User: How does this minibinder sit on its target, a DUF3572 domain-containing protein?
Target: MPFSADRAEVLGLKALTWLAGNEELLPIFLGSSGASLSDLRDRVNDPEFLGAVLDFLLMDDSWVMAFCDHEGVPYPSLVEARATLPGGEQVHWT
Starting binder: MDEDDYDELLELLAVIFQILERRARKETDGNDEEAEELFEEQKRELRRIIREFGGAEDPEELRRLIQKAIRELRKFMRLAERFFR

A model of the two together, with the target as the first chain:
Amino acid sequence: MPFSADRAEVLGLKALTWLAGNEELLPIFLGSSGASLSDLRDRVNDPEFLGAVLDFLLMDDSWVMAFCDHEGVPYPSLVEARATLPGGEQVHWT
Amino acid sequence: MDEDDYDELLELLAVIFQILERRARKETDGNDEEAEELFEEQKRELRRIIREFGGAEDPEELRRLIQKAIRELRKFMRLAERFFR
Repeated sequence: MPFSADRAEVLGLKALTWLAGNEELLPIFLGSSGASLSDLRDRVNDPEFLGAVLDFLLMDDSWVMAFCDHEGVPYPSLVEARATLPGGEQVHWT
Repeated sequence: MDEDDYDELLELLAVIFQILERRARKETDGNDEEAEELFEEQKRELRRIIREFGGAEDPEELRRLIQKAIRELRKFMRLAERFFR
């Protein structure tokens, strides 16, 4: 079944929560995104920002596996949620 | 991370709690006593952590309290999963 926008946003919130507790990945996310911790709080209810959180996890298969295994989420669900959130068609290659 | 960073993390977690609670309450329309007990218990646990955080100055204690808040938020997400479509 396709993800609803609400389910995709909740998955994004789960991902952000997981990152907030991940002492190794949180600084990497902040550095790569240019976000401060206060930016996370200010933008946490912004679906476009939640899409960016999922984009970060999707950069590395091991991060996807760690998150999904910990949360009990099927791996395709993360990709589906990203596609549902705003900006899902954007390309992040440098 | 310093104390200001831990403050910001705790505030983020509190906002996430508020967002998820609001969405879950919208789904129950206020008619689910079991859900109300879940929401109130999770708010009490978060308030207890915030109070303990305010009295802590040791970075390791602050870190442990943040991890505890994350565990409580994850627990809430699991218990409230039926409310998220």

Reply: It binds through helices 1 and 3 in the model. Binder L9, L12, I16 and L20 cover a largely nonpolar target surface, while binder I70, L73 and M77 lie around target T17 and G21. Salt bridges line the edges. All structures and binding effects here are computed, not measured. Each mutant builds on the template, the best design so far.

User: What is the predicted binding consequence of R22E+K26R+E27L?

Reply: Essentially none. These helix 1 positions make no lasting contact with the target before or after, and the template stays.

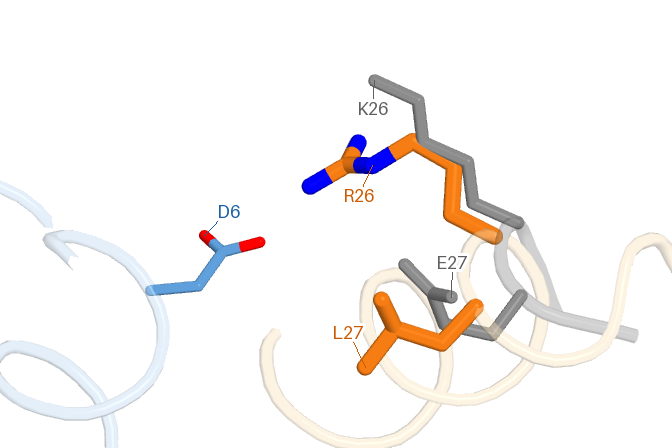
K26R and E27L near target D6, with old side chains gray, new ones orange and target residues blue. Only one of the repeated predictions is pictured each time, with dashes for its possible hydrogen bonds; the text follows the consensus of the predictions, so the two can differ.

User: Does R23L+E41K+R85N favour binding or disfavour it?

Reply: The prediction strongly disfavours it, and no reliable placement emerges. Binder R23 forms salt bridges with target D6 and E9, which leucine cannot do. That is a plausible cause, as the other two positions contribute little contact.

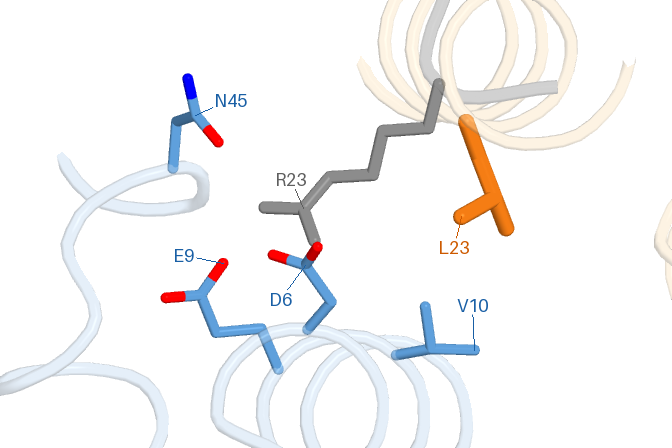
R23L laid onto the template's pose, with target D6, E9, V10 and N45.

User: After L12I+L20F+Q67I, does the binder attach better?

Reply: No, about as before in the model. Binder I12 trades target L16 and V44 for L37, and F20 still covers target V10 and L13. Position 67 loses its hydrogen bond to the target's G21 backbone, at no evident net cost.

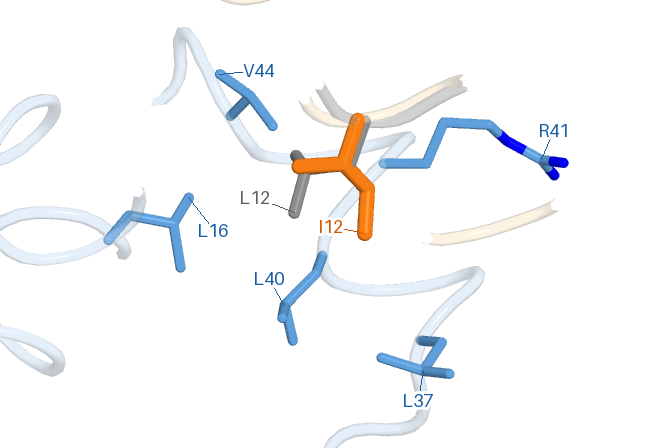
L12I among target L16, L37, L40, R41 and V44.

User: Does L9F+V15A+E81D hold the target more tightly?

Reply: No, its predicted grip loosens greatly. Binder F9 and D81 keep their predecessors' partners, but A15 hardly reaches target V44, and binder E8 loses its bridge to target R41. Lost packing or crowding by the ring may be responsible.

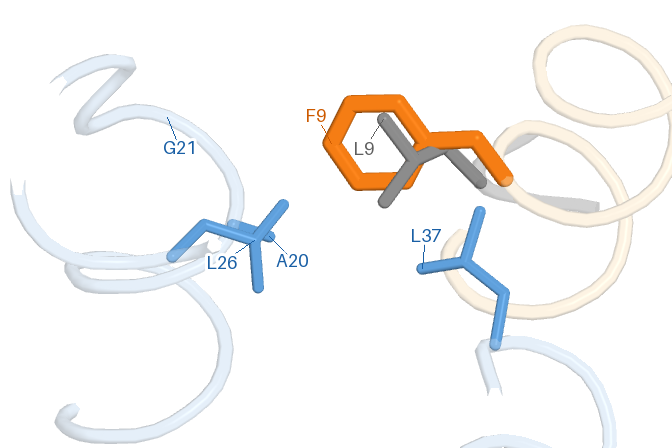
L9F beside target A20, G21, L26 and L37.

User: How does D5S+R63K+L73F affect binding?

Reply: Predicted binding is about unchanged. Binder K63 preserves the salt bridge to target E23, while S5 and F73 only graze target L37 and T17.

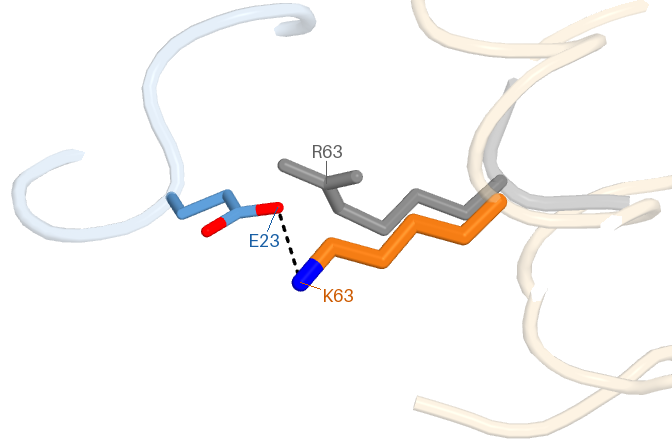
R63K beside target E23.

User: Is E8L+R23L+R85P favourable?

Reply: It is predicted to be highly unfavourable, with no dependable docking. The leucines remove charges that pair with target R41, D6 and E9. R23L is common to both mutants that fail to dock, which strengthens the suspicion against it.

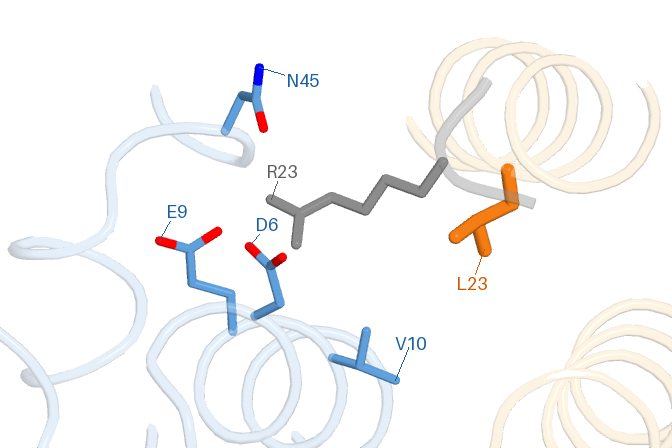
R23L superimposed on the template's pose, near target D6, E9, V10 and N45.

User: Does L12Y+R63N+L73T attach better?

Reply: No, less well in the prediction. Binder Y12 adds hydrogen bonds to target T17, but binder L20 loses target V10 and L13. N63 reduces the target E23 salt bridge to a hydrogen bond, and T73 scarcely meets target T17. The new bonds apparently fail to repay these losses.

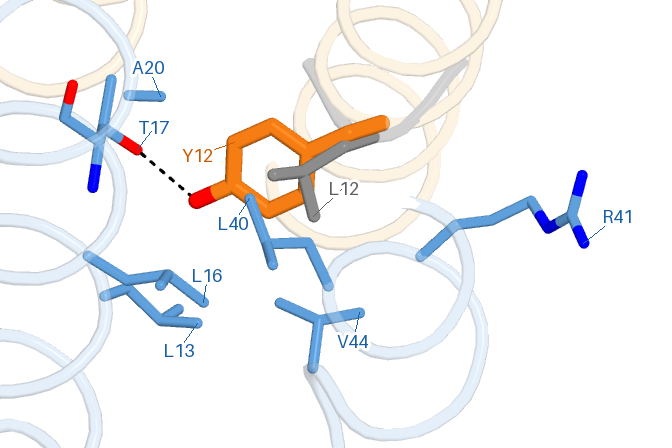
L12Y with target L13, L16, T17, A20, L40, R41 and V44.

User: Does I70W+M77Y+E81W tighten the grip?

Reply: No, the modelled grip is far looser. Binder W70 and Y77 gain hydrogen bonds to the target backbone, but W70 leaves target A20 and W81 forfeits the bridge to target K14. Helix 1 also loses packing, so the bulky rings may disturb how both helices sit.

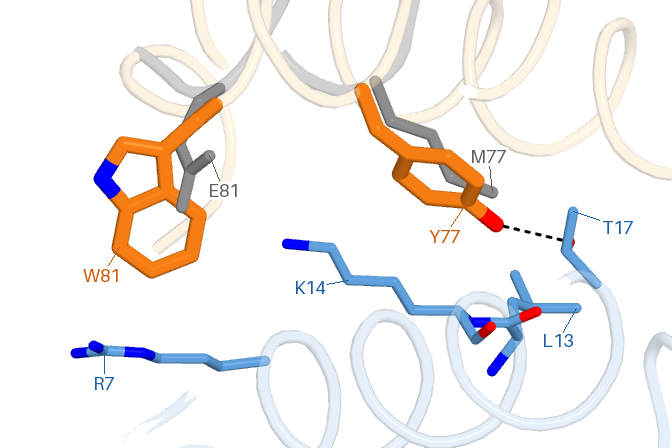
M77Y and E81W near target R7, L13, K14 and T17.

User: What follows from E11P+L20W+L73K?

Reply: Much weaker predicted binding, with no trustworthy arrangement. Proline removes the bridge to target R41 and may distort helix 1. Tryptophan may overfill the space by target V10 and L13, and lysine puts charge where leucine meets target T17. Any could be responsible.

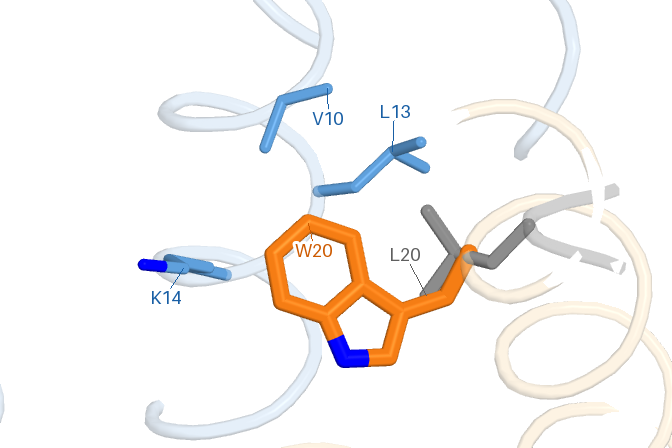
L20W beside target V10, L13 and K14.

User: Does R63M+L73I+R74V help or hinder?

Reply: It hinders predicted binding. Binder M63 and V74 still touch the target but give up the salt bridges to its E23 and E71. Although I73 keeps target T17, binder M77 loses it.

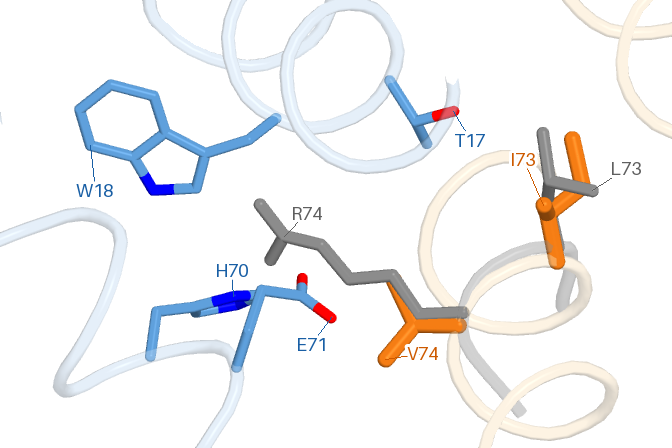
R74V and L73I with target T17, W18, H70 and E71.

User: Is attachment better after E11K+I19K+R85N?

Reply: No, it is computed to be similar. Binder K11 loses the bridge to target R41. K19 packs against target L13 and V44 and hydrogen-bonds to N45, perhaps compensating. R85N is tolerated here, making it a less likely cause of the earlier docking failure.

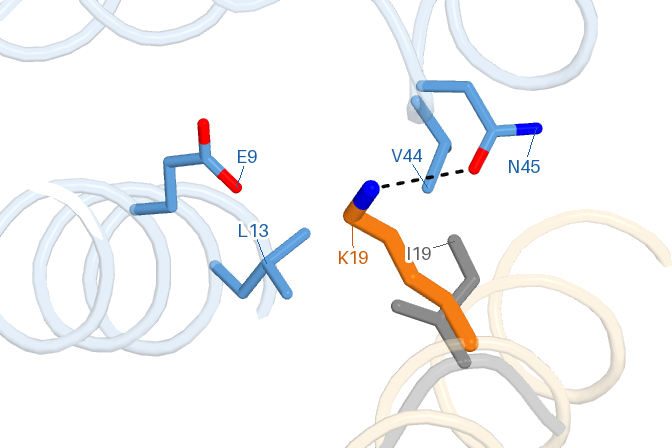
I19K among target E9, L13, V44 and N45.

User: Does R23K+E27L+R74L hold on more tightly?

Reply: Yes, the prediction improves, and this becomes the template. Binder K23 retains the bridges to target D6 and E9, while L27 just brushes D6. L74 packs against target T17, W18 and E71, and binder R78 takes over the E71 bridge. That added packing may explain the gain, though no mutation is isolated.

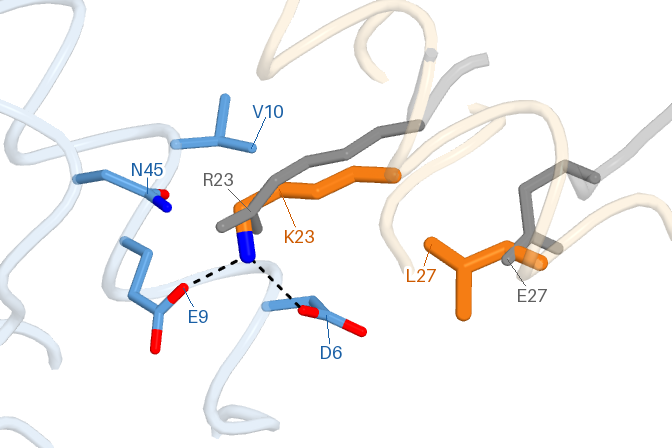
R23K and E27L near target D6, E9, V10 and N45.

User: What does E8L+K26R+F84Y do to binding?

Reply: It enhances predicted binding, and all three mutations carry forward. Binder L8 gives up the bridge to target R41 but keeps packing on L37 and S38. R26 gains a bridge to target D6, which L27 now also packs against, and Y84 stays on target V10. K26R makes no such bridge in the first mutant, so context seems to matter.

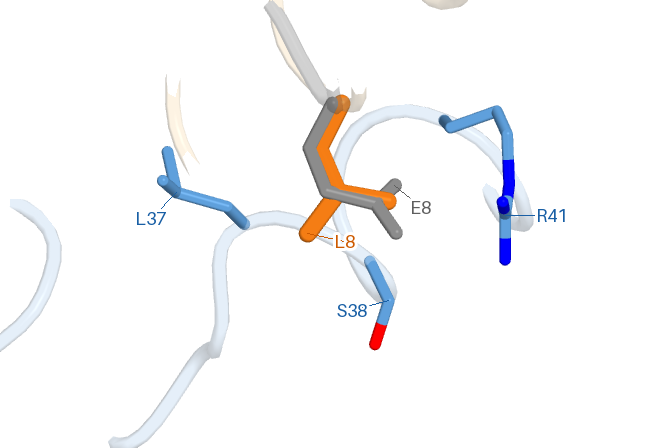
E8L beside target L37, S38 and R41.

User: Does L73I+L74E+Y84F favour binding?

Reply: The model disfavours it. Binder I73 and F84 keep their partners, but E74 abandons target T17 and W18 and sits close to target E71. Repulsion between the glutamates is plausible, and binder R78 loses its bridge there.

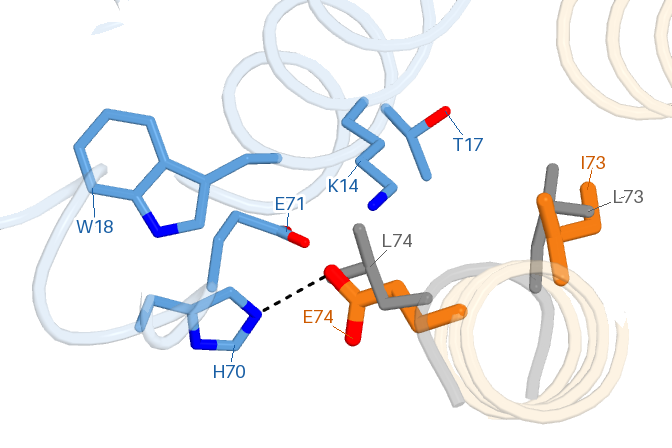
L74E and L73I with target K14, T17, W18, H70 and E71.

User: Does the binder attach better with L12E+Q67A+L74H?

Reply: No, far less well in the prediction. Binder E12 loses target V44 and puts a charge against nonpolar target L40, probably at a cost. A67 loses the hydrogen bond to target G21, while H74 keeps target T17 and W18 and hydrogen-bonds to E71.

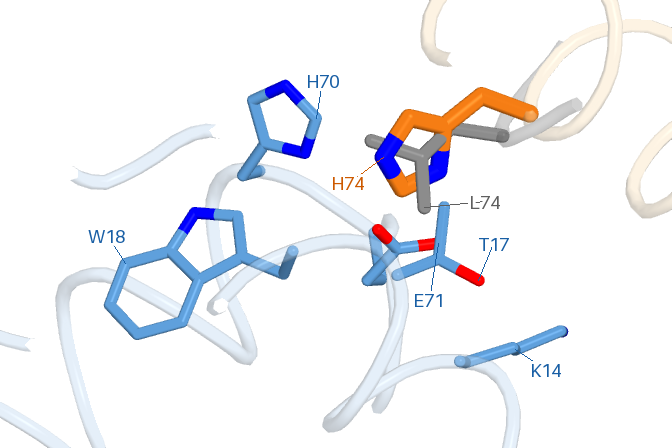
L74H with target K14, T17, W18, H70 and E71.

User: Is the grip tighter with L20R+R22K+L73V?

Reply: No, it is expected to be much looser. Binder R20 loses target L13 and brings charge to a greasy patch, a likely penalty. K22 gives up only a faint touch on target N45. V73 keeps target T17, although binder L74 loses target W18.

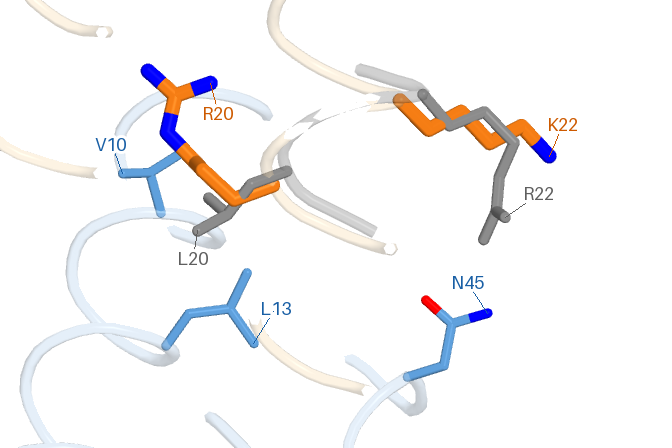
L20R and R22K near target V10, L13 and N45.

User: What is the consequence of L8D+R22I+K23Y?

Reply: Sharply reduced predicted binding, and the binder shifts. Its Y23 lies on target V10 and L13 instead of bridging to D6 and E9. Binder D8 loses target S38, while I22 gains target N45. Again, losing the positive charge at 23 accompanies a large drop.

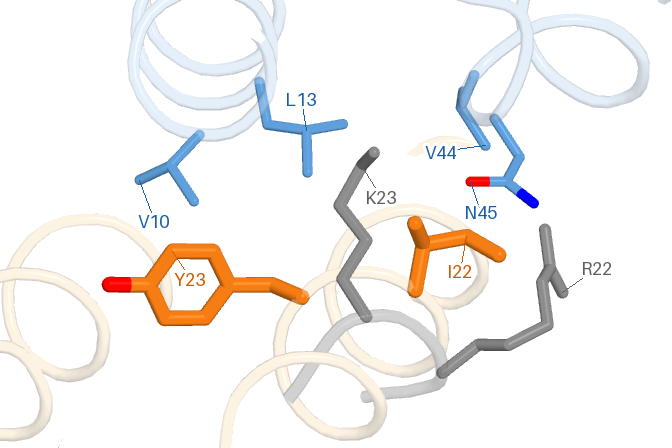
K23Y and R22I with target V10, L13, V44 and N45, the old binder laid onto the new pose.

User: Which design is best overall?

Reply: The one carrying E8L+R23K+K26R+E27L+R74L+F84Y. It is predicted to bind far better than the start, with a confidently modelled interface.
Final binder: MDEDDYDLLLELLAVIFQILERKARRLTDGNDEEAEELFEEQKRELRRIIREFGGAEDPEELRRLIQKAIRELLKFMRLAERFYR

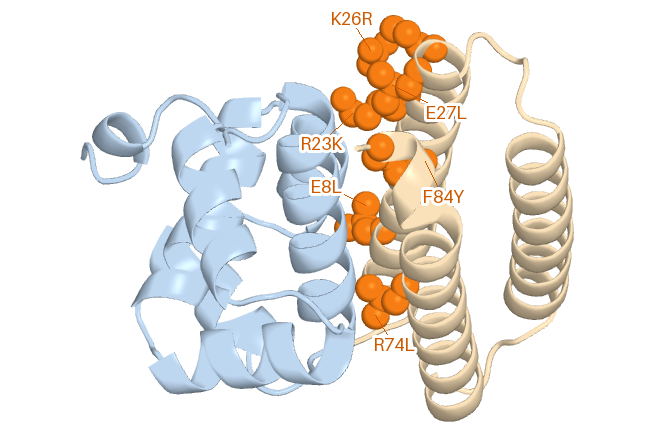
The final complex, target pale blue and binder pale orange, with side chains that differ from the start as orange spheres.

User: What does this target want from a binder?

Reply: The predictions favour a nonpolar centre with complementary charges at its edges, though the mutations come in groups and individual roles are inferred.

On helix 1, binder positions 12, 15, 16 and 20 cover target V10, L13, L40 and V44. Leucine or isoleucine suits 12, leucine or phenylalanine suits 20, and leucines at 8 and 9 meet target L37. Lysine or arginine at 23 pairs with target D6 and E9, supported by binder R26.

On helix 3, binder I70, L73, L74 and M77 surround target T17, with L74 reaching W18. Positive side chains at 63 and 78 pair with target E23 and E71.

The predictions argue against an uncharged residue at 23, charge at 12 or 20, and glutamate at 74. Proline within helix 1, clustered large aromatics on helix 3, and isoleucine, valine or threonine at 73 also appear only in mutants predicted to bind less well.